# Side-chain replacements in a minibinder against a DUF7352 domain-containing protein

The binder covered a patch of strands and neighbouring loops on its target, a DUF7352 domain-containing protein. This surface mixed nonpolar side chains, including a phenylalanine, an isoleucine and a methionine, with several acidic groups and an arginine. All structures and binding effects described here were computed, and none was measured.

Target sequence: MKVFKYPLEVRSNVLTVPFGAQILSVGQQNGQLCLWALVEPDARDVQIEITVVGTGWDIKGSLADFVDGFLGTVQVGAFVWHVFDTTMGAPHE

Starting binder, 90 residues: GISDETRRKAGALARSYKRKGEIRLFNILRSLVYAMHGKEPIVEDLFRLVKRDYSEEEVKALIEEASKREDLKEVAEFLKKVLKKLEAAR

Predicted complex (target, then binder):
Amino acid sequence: MKVFKYPLEVRSNVLTVPFGAQILSVGQQNGQLCLWALVEPDARDVQIEITVVGTGWDIKGSLADFVDGFLGTVQVGAFVWHVFDTTMGAPHE
Amino acid sequence: GISDETRRKAGALARSYKRKGEIRLFNILRSLVYAMHGKEPIVEDLFRLVKRDYSEEEVKALIEEASKREDLKEVAEFLKKVLKKLEAAR
Repeated sequence: MKVFKYPLEVRSNVLTVPFGAQILSVGQQNGQLCLWALVEPDARDVQIEITVVGTGWDIKGSLADFVDGFLGTVQVGAFVWHVFDTTMGAPHE
Repeated sequence: GISDETRRKAGALARSYKRKGEIRLFNILRSLVYAMHGKEPIVEDLFRLVKRDYSEEEVKALIEEASKREDLKEVAEFLKKVLKKLEAAR
């Protein structure tokens, strides 16, 4: 197994990760918002959705779906970002 | 394929395991839900994950819970295929 790093953008992200990936943490590295996951590199790829919002932004969707998917809060300079796994049914479509 | 509604219902079940502190069951079911996101899940993928890191008993627990709900029938059937493969690999 290995830890993989995935850069994140504000708002919607579709990440390609190995099957069975376990999200470990979110943070920043050199001003870049990132997600780290424990993965088996040989597993087939799947796609997950990660949503990044700022403090005070309007969020459309179910409170329960977002709270359950919450991964962490990251300060990047003057901005504070909140990161969610929205793959499992947060209604953002 | 498995419908988006079934995927969302399976996701809700996975999140309920997380809220109850059943992190291992959450991780297994979450991995399946990720694979249902716009694609067909593959039995071999979940079989390999479970054989490496989890147990047949954890898969049986998921089957039992999914089987209680008609809207998760396809999830229960998929998990039964995985269990069958695990049993054959003993």

The binder's first helix lay by target Asp65, Asp68 and the loop carrying Thr87 and Met88. Its second helix reached from that loop across target Ile48 and Asp85 to Phe19, and its third met target Phe19, Glu40 and Arg44. Each mutant was made from the running best, initially the starting binder, and compared with it.

## p.Tyr34Phe

Binder Tyr34, in the second helix, rested against target Ile48, Asp85 and Thr87 and hydrogen-bonded to Asp85. For p.Tyr34Phe, the model expected binding to fall.

Phenylalanine touched the same residues but had no hydroxyl to offer the carboxylate. The missing hydrogen bond was the likely cost, and tyrosine stayed.

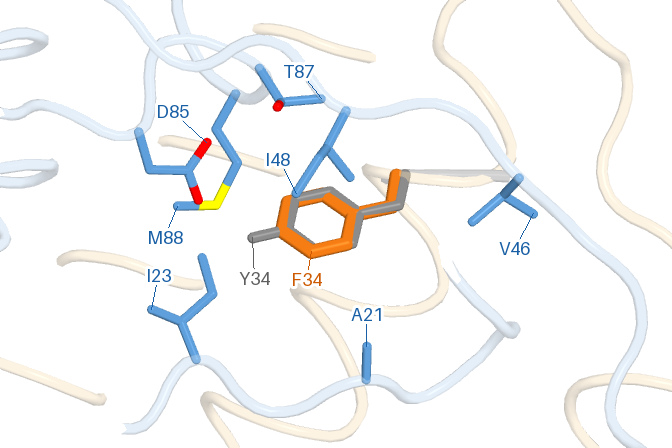
Close-up of p.Tyr34Phe, with the old side chain in gray, the new one in orange and target residues, including Ile48, Asp85 and Thr87, in blue. Each close-up shows one of several predicted models, with close polar atoms joined by dashes; some don't hold up in repeat predictions, and the text doesn't count them.

## p.Ala35Pro

Binder Ala35, in the second helix, touched target Phe19. After p.Ala35Pro, the binder was predicted to bind more loosely.

Proline reached target Val46 as well as Phe19, but the binder shifted. Hydrogen bonds from binder Arg7 to target Thr87 and from binder His37 to target Glu49 disappeared, as did the contact of binder Arg30 with target Met88. Proline, which lacks a backbone NH, may have distorted the helix.

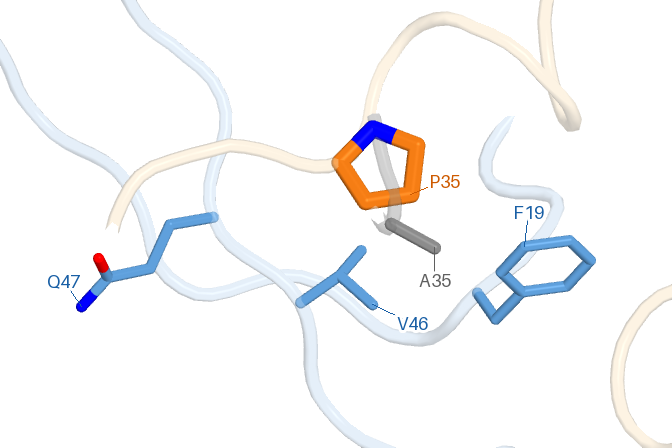
The p.Ala35Pro replacement beside target Phe19, Val46 and Gln47.

## p.Arg19Gln

Binder Arg19, in the first helix, formed a salt bridge with target Asp68. The p.Arg19Gln replacement left predicted affinity about the same.

Glutamine only grazed Asp68, which suggested that the salt bridge had added little. Charge pairs often gain scarcely more than they pay to shed water. The running best was unchanged.

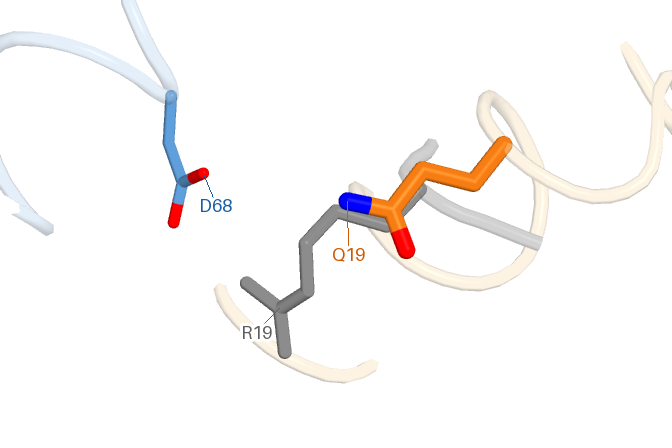
The p.Arg19Gln replacement near target Asp68.

## p.His37Phe

Binder His37, in the loop after the second helix, touched target Glu49 and Thr87 and hydrogen-bonded to Glu49. With p.His37Phe, the complex was predicted to be more stable.

Phenylalanine gave up the hydrogen bond but kept both neighbours and added target Gln47 and Ile48. Broader nonpolar contact along this strand probably outweighed the lost bond. This mutant became the running best.

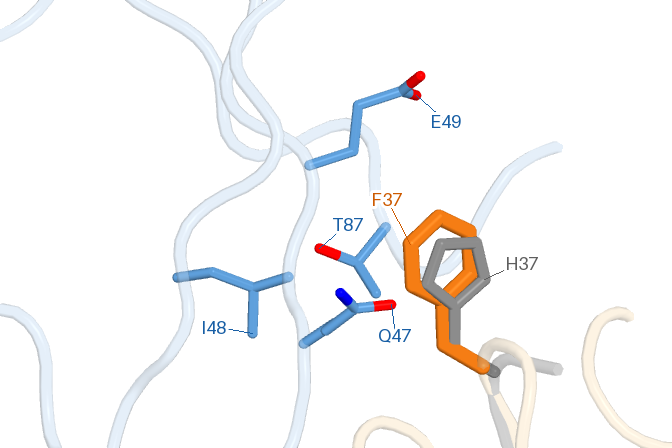
The p.His37Phe replacement with target Gln47, Ile48, Glu49 and Thr87.

## p.Arg15Thr

Binder Arg15, in the first helix, made salt bridges to target Asp65 and Asp68 and leaned against the latter. Following p.Arg15Thr, computed affinity held.

Threonine still touched Asp68, without the salt bridges. Binder Arg7 and Arg8 gained hydrogen bonds to the backbone of target Ala90 and Gly89, respectively, which may have offset any loss. The replacement was not kept.

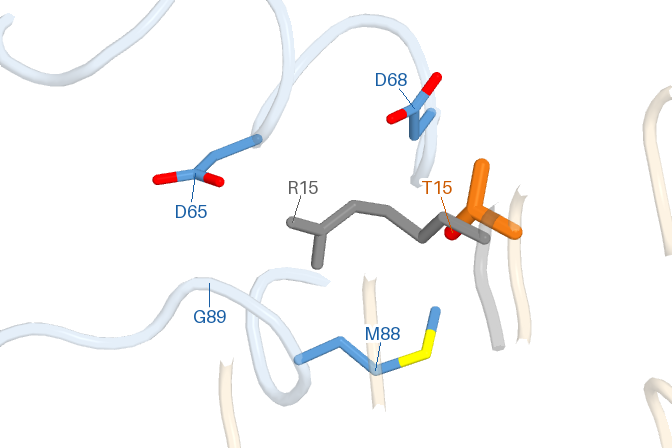
The p.Arg15Thr replacement with target Asp65, Asp68, Met88 and Gly89.

## p.Arg8Lys

In the running best, Arg8 of the first helix lay along target Gly89, Pro91 and His92, hydrogen-bonding to His92 and the Ala90 backbone. For p.Arg8Lys, the model expected binding to hold.

Lysine retained only the Gly89 contact, while binder Arg7 picked up hydrogen bonds to the backbone of target Met88 and Ala90. The neighbouring arginine seemed able to compensate, and the running best stayed as it was.

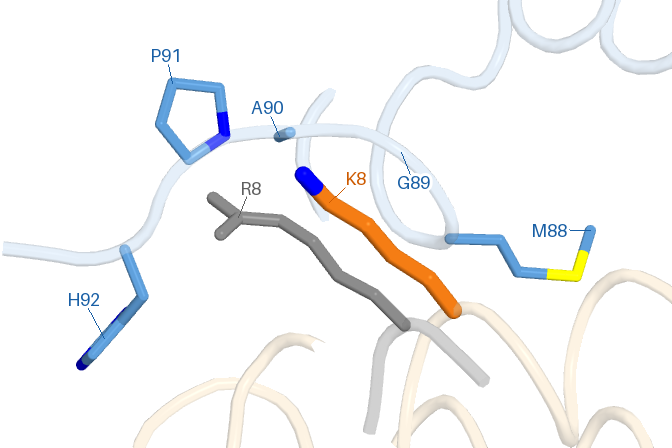
The p.Arg8Lys replacement beside the target stretch from Met88 to His92.

## p.Phe37Leu

Binder Phe37 covered target Gln47, Ile48, Glu49 and Thr87 from its loop. After p.Phe37Leu, the binder was predicted to bind much as before.

Leucine kept all of these but Gln47, and binder Lys18 lost a hydrogen bond to the backbone of target Asp68. Nonpolar bulk apparently mattered more here than an aromatic ring. Phenylalanine was carried forward.

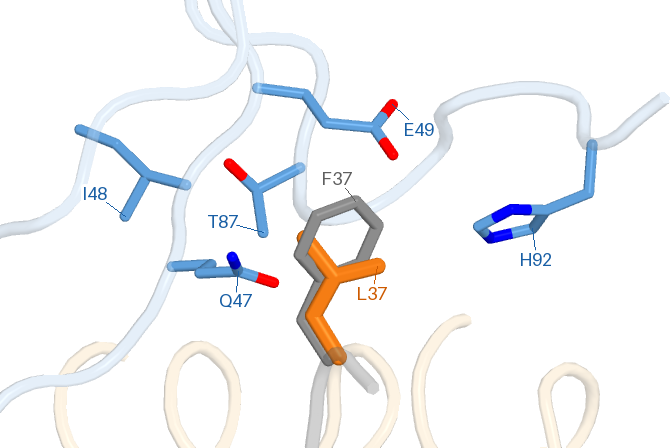
The p.Phe37Leu replacement with target Gln47, Ile48, Glu49 and Thr87.

## p.Tyr34Arg

Binder Tyr34 combined contact with target Ile48, Asp85 and Thr87 with its hydrogen bond to Asp85. The p.Tyr34Arg replacement compromised predicted affinity.

Arginine formed a salt bridge with Asp85, bonded to the backbone of target Ala21 and still touched Ile48, but no longer fitted closely against Asp85 or Thr87. A complementary charge on a flexible chain seemed a poor substitute for a rigid ring carrying a hydroxyl.

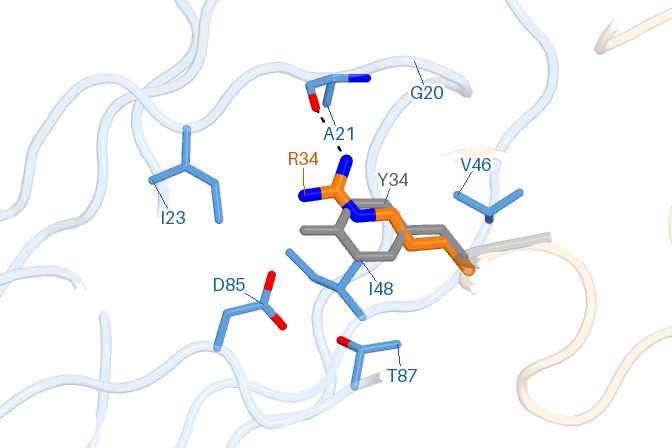
The p.Tyr34Arg replacement with target Ala21, Ile48, Asp85 and Thr87.

## p.Leu46Tyr

Binder Leu46, in the third helix, sat against target Phe19. With p.Leu46Tyr, the modelled complex was far less stable.

Tyrosine also touched Phe19, so the contacts alone did not explain the large drop. Its bigger ring and polar hydroxyl may have fitted badly where the binder's helices met around Phe19.

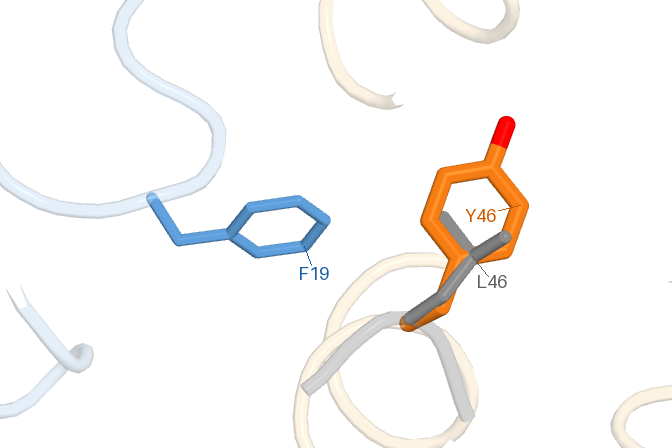
The p.Leu46Tyr replacement beside target Phe19.

## p.Leu46Ile

Binder Leu46, the same neighbour of target Phe19, was next exchanged for its isomer. As a result of p.Leu46Ile, predicted affinity decreased.

Isoleucine kept the Phe19 contact, but binder Leu49 parted from target Gly20 and binder Arg52 from target Glu40. Branching nearer the backbone may have changed how the third helix sat. Together with the tyrosine mutant, this suggested a need for leucine's particular shape.

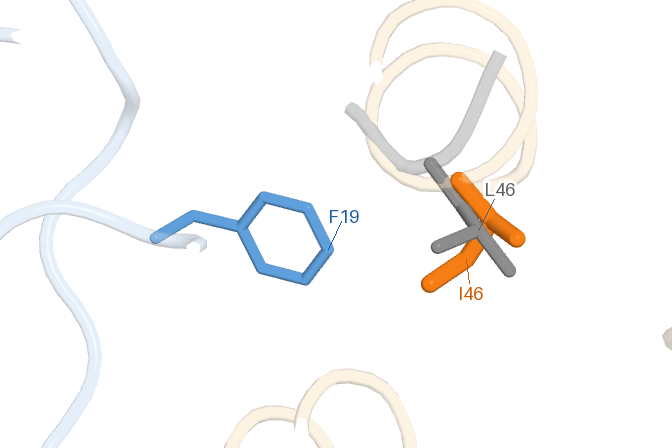
The p.Leu46Ile replacement beside target Phe19.

## p.Arg7Lys

Binder Arg7, in the first helix, hydrogen-bonded to the backbone of target Thr87. For p.Arg7Lys, the model expected binding to fall.

Lysine made no lasting contact with the target. Binder Phe37 also lost touch with target Ile48, although binder Arg15 gained a bond to the backbone of target Met88. Since the charge was conserved, arginine's reach and hydrogen-bonding geometry were probably what counted.

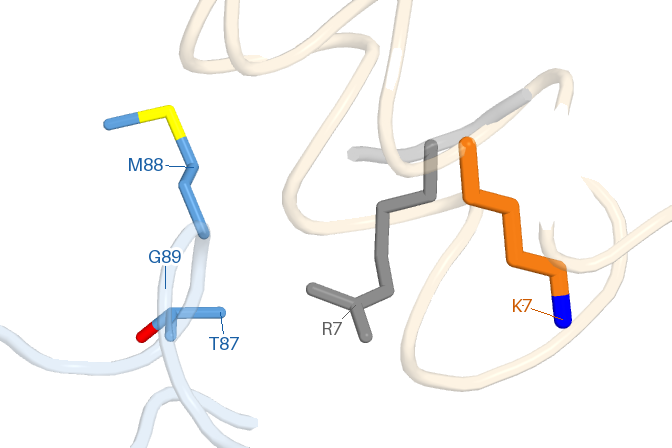
The p.Arg7Lys replacement with target Thr87, Met88 and Gly89.

## p.Ser31Met

Binder Ser31, in the second helix, bordered target Phe19. After p.Ser31Met, the binder was expected to bind more loosely.

Methionine touched target Phe19 and Gly20, and new hydrogen bonds appeared elsewhere, including one from binder Arg30 to target Gln22. However, binder Leu49 left target Gly20, and binder Asp45 no longer lay snugly against target Arg44. The longer side chain may have crowded the third helix away.

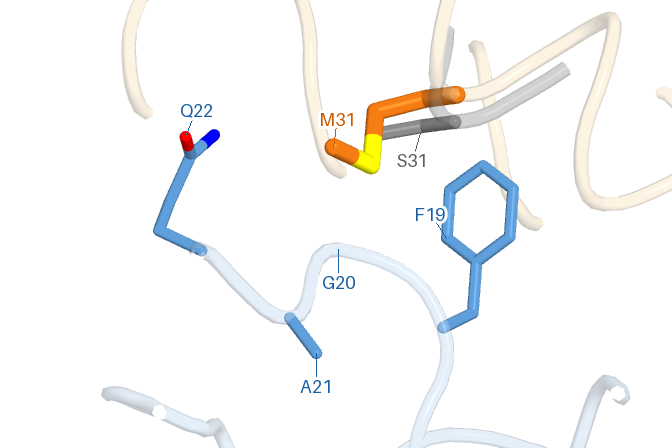
The p.Ser31Met replacement with target Phe19, Gly20, Ala21 and Gln22.

## p.Arg15Asn

Binder Arg15 still paired with target Asp65 and Asp68 and rested on Asp68. The p.Arg15Asn replacement boosted predicted affinity.

Asparagine touched Asp68 without either salt bridge, just as threonine had. Both mutants implied that the bridges were dispensable, but the contacts did not reveal why only asparagine brought a gain. It joined Phe37 in the new running best.

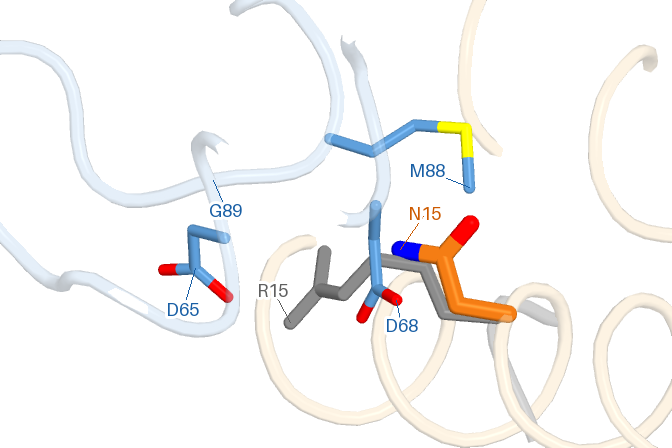
The p.Arg15Asn replacement with target Asp65, Asp68, Met88 and Gly89.

## p.Leu32Phe

Binder Leu32, in the second helix, only brushed target Phe19. With p.Leu32Phe, the complex was predicted to be less stable.

Phenylalanine found no consistent partner on the target, and the contacts offered little explanation. The larger ring might have disturbed the fit between the binder's own helices.

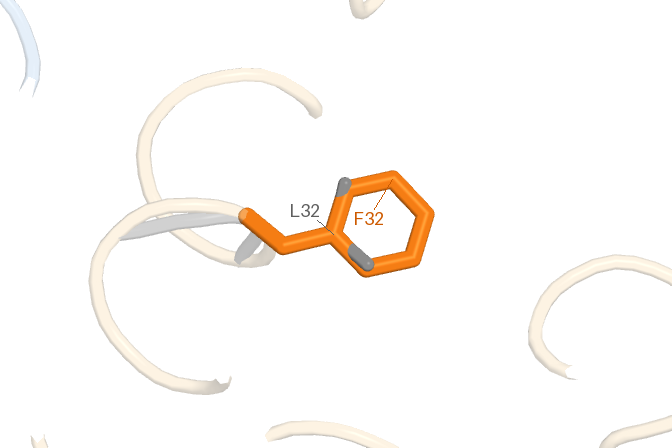
The p.Leu32Phe replacement, with no target residue near enough to be drawn.

## p.Ala12Lys

Binder Ala12, in the first helix, had no persistent contact with the target. Following p.Ala12Lys, computed affinity held.

Lysine reached target Asp65 and formed a salt bridge. As at binder positions 15 and 19, pairing with this acidic patch seemed to earn little, and the replacement was not carried forward.

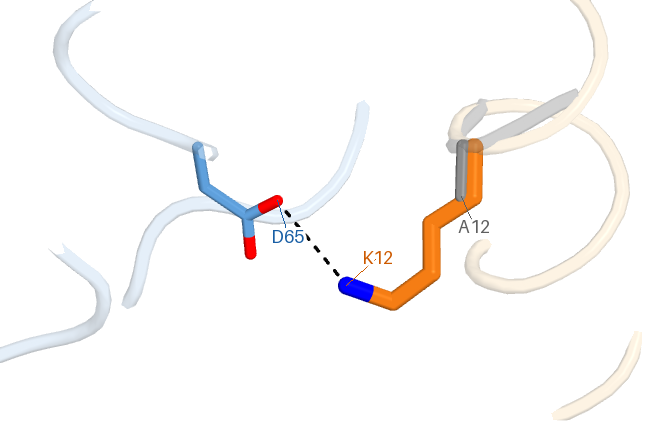
The p.Ala12Lys replacement near target Asp65.

## p.Ser31Tyr

Binder Ser31 placed its small side chain against target Phe19. For p.Ser31Tyr, the model expected binding to fall.

Tyrosine touched target Phe19 and Gly20, and both it and binder Arg30 hydrogen-bonded to target Gln22. As with methionine, binder Leu49 lost target Gly20. Both large side chains appeared to compete with the third helix for room, at a cost their added contacts did not repay.

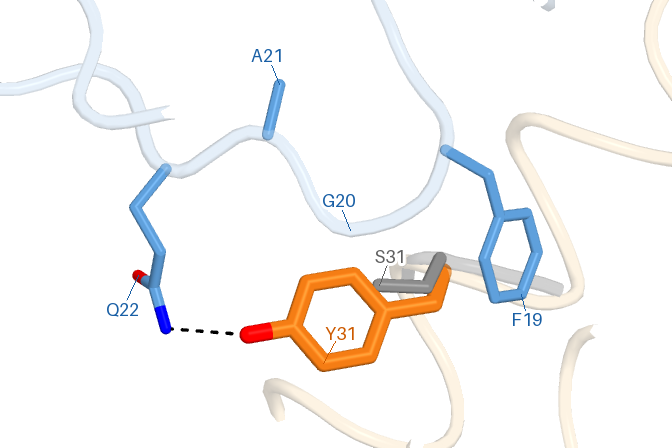
The p.Ser31Tyr replacement with target Phe19, Gly20, Ala21 and Gln22.

## p.Arg7Lys on the p.Arg15Asn/p.His37Phe background

With Asn15 in place, binder Arg7 still bonded to the backbone of target Thr87. After p.Arg7Lys, the binder was again predicted to bind more loosely.

Lysine once more failed to hold the target. Binder Arg8 lost target Gly89, and binder Phe37 lost target Gln47 and Ile48. On both backgrounds, Arg7 seemed to steady contacts beyond its own.

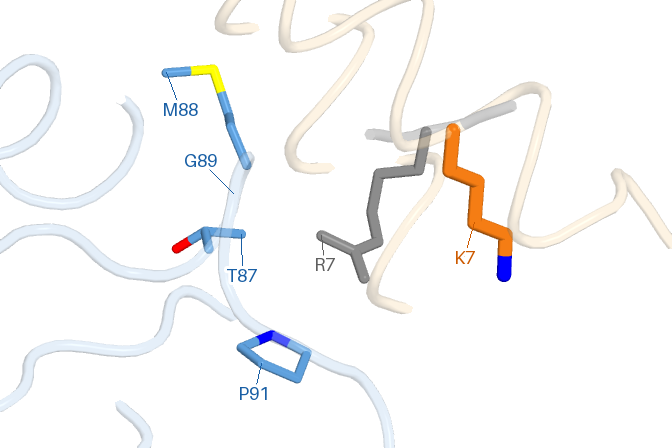
The p.Arg7Lys replacement with target Thr87, Met88, Gly89 and Pro91.

## p.Tyr34Lys

Binder Tyr34 now touched target Met88 as well as Ile48, Asp85 and Thr87, and kept its hydrogen bond to Asp85. The p.Tyr34Lys replacement severely compromised predicted affinity.

The model could not place this mutant reliably on the target, so no new contacts could be read. Lysine has neither ring nor hydroxyl, and the result fitted the inference that this site needed both.

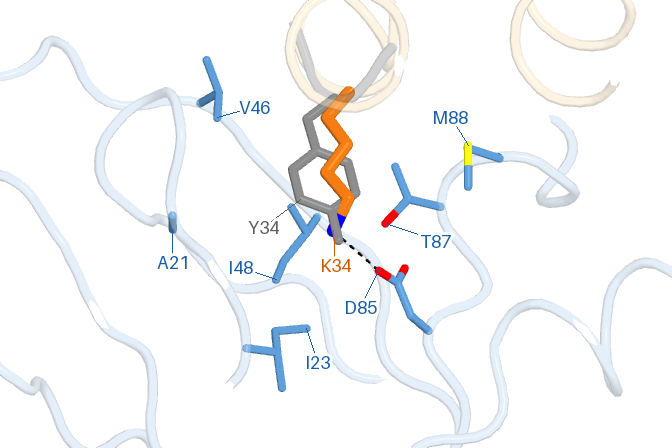
The p.Tyr34Lys replacement with target Ile48, Asp85, Thr87 and Met88.

## The p.Arg15Asn/p.His37Phe design

The best design overall carried p.Arg15Asn/p.His37Phe. Its predicted binding was far better than that of the starting binder, and its interface was modelled with confidence.

Final binder: GISDETRRKAGALANSYKRKGEIRLFNILRSLVYAMFGKEPIVEDLFRLVKRDYSEEEVKALIEEASKREDLKEVAEFLKKVLKKLEAAR

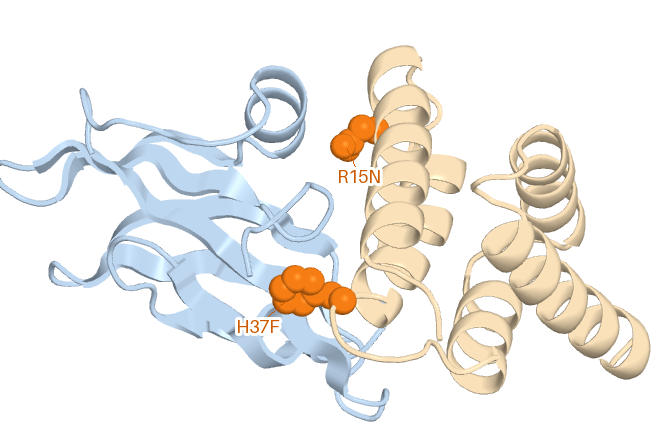
The whole final complex, with the target in pale blue, the binder in pale orange and the side chains changed by p.Arg15Asn/p.His37Phe as orange spheres.

The predictions favored tyrosine at binder position 34, with its ring against target Ile48 and Thr87 and its hydroxyl bonded to Asp85. Nearby, they favored a nonpolar side chain at binder position 37, phenylalanine or about equally leucine, and arginine at position 7 to reach the backbone of target Thr87. Around target Phe19, they favored the binder's existing close fit, with small Ser31 and Ala35 and leucine at positions 32 and 46. Facing target Asp68, asparagine did best of the residues tried at binder position 15, while salt bridges to target Asp65 and Asp68 brought no evident advantage.

The changes to avoid, by these predictions, were added bulk or altered branching around target Phe19, proline at binder position 35, lysine in place of binder Arg7, and loss of either the ring or the hydroxyl of binder Tyr34.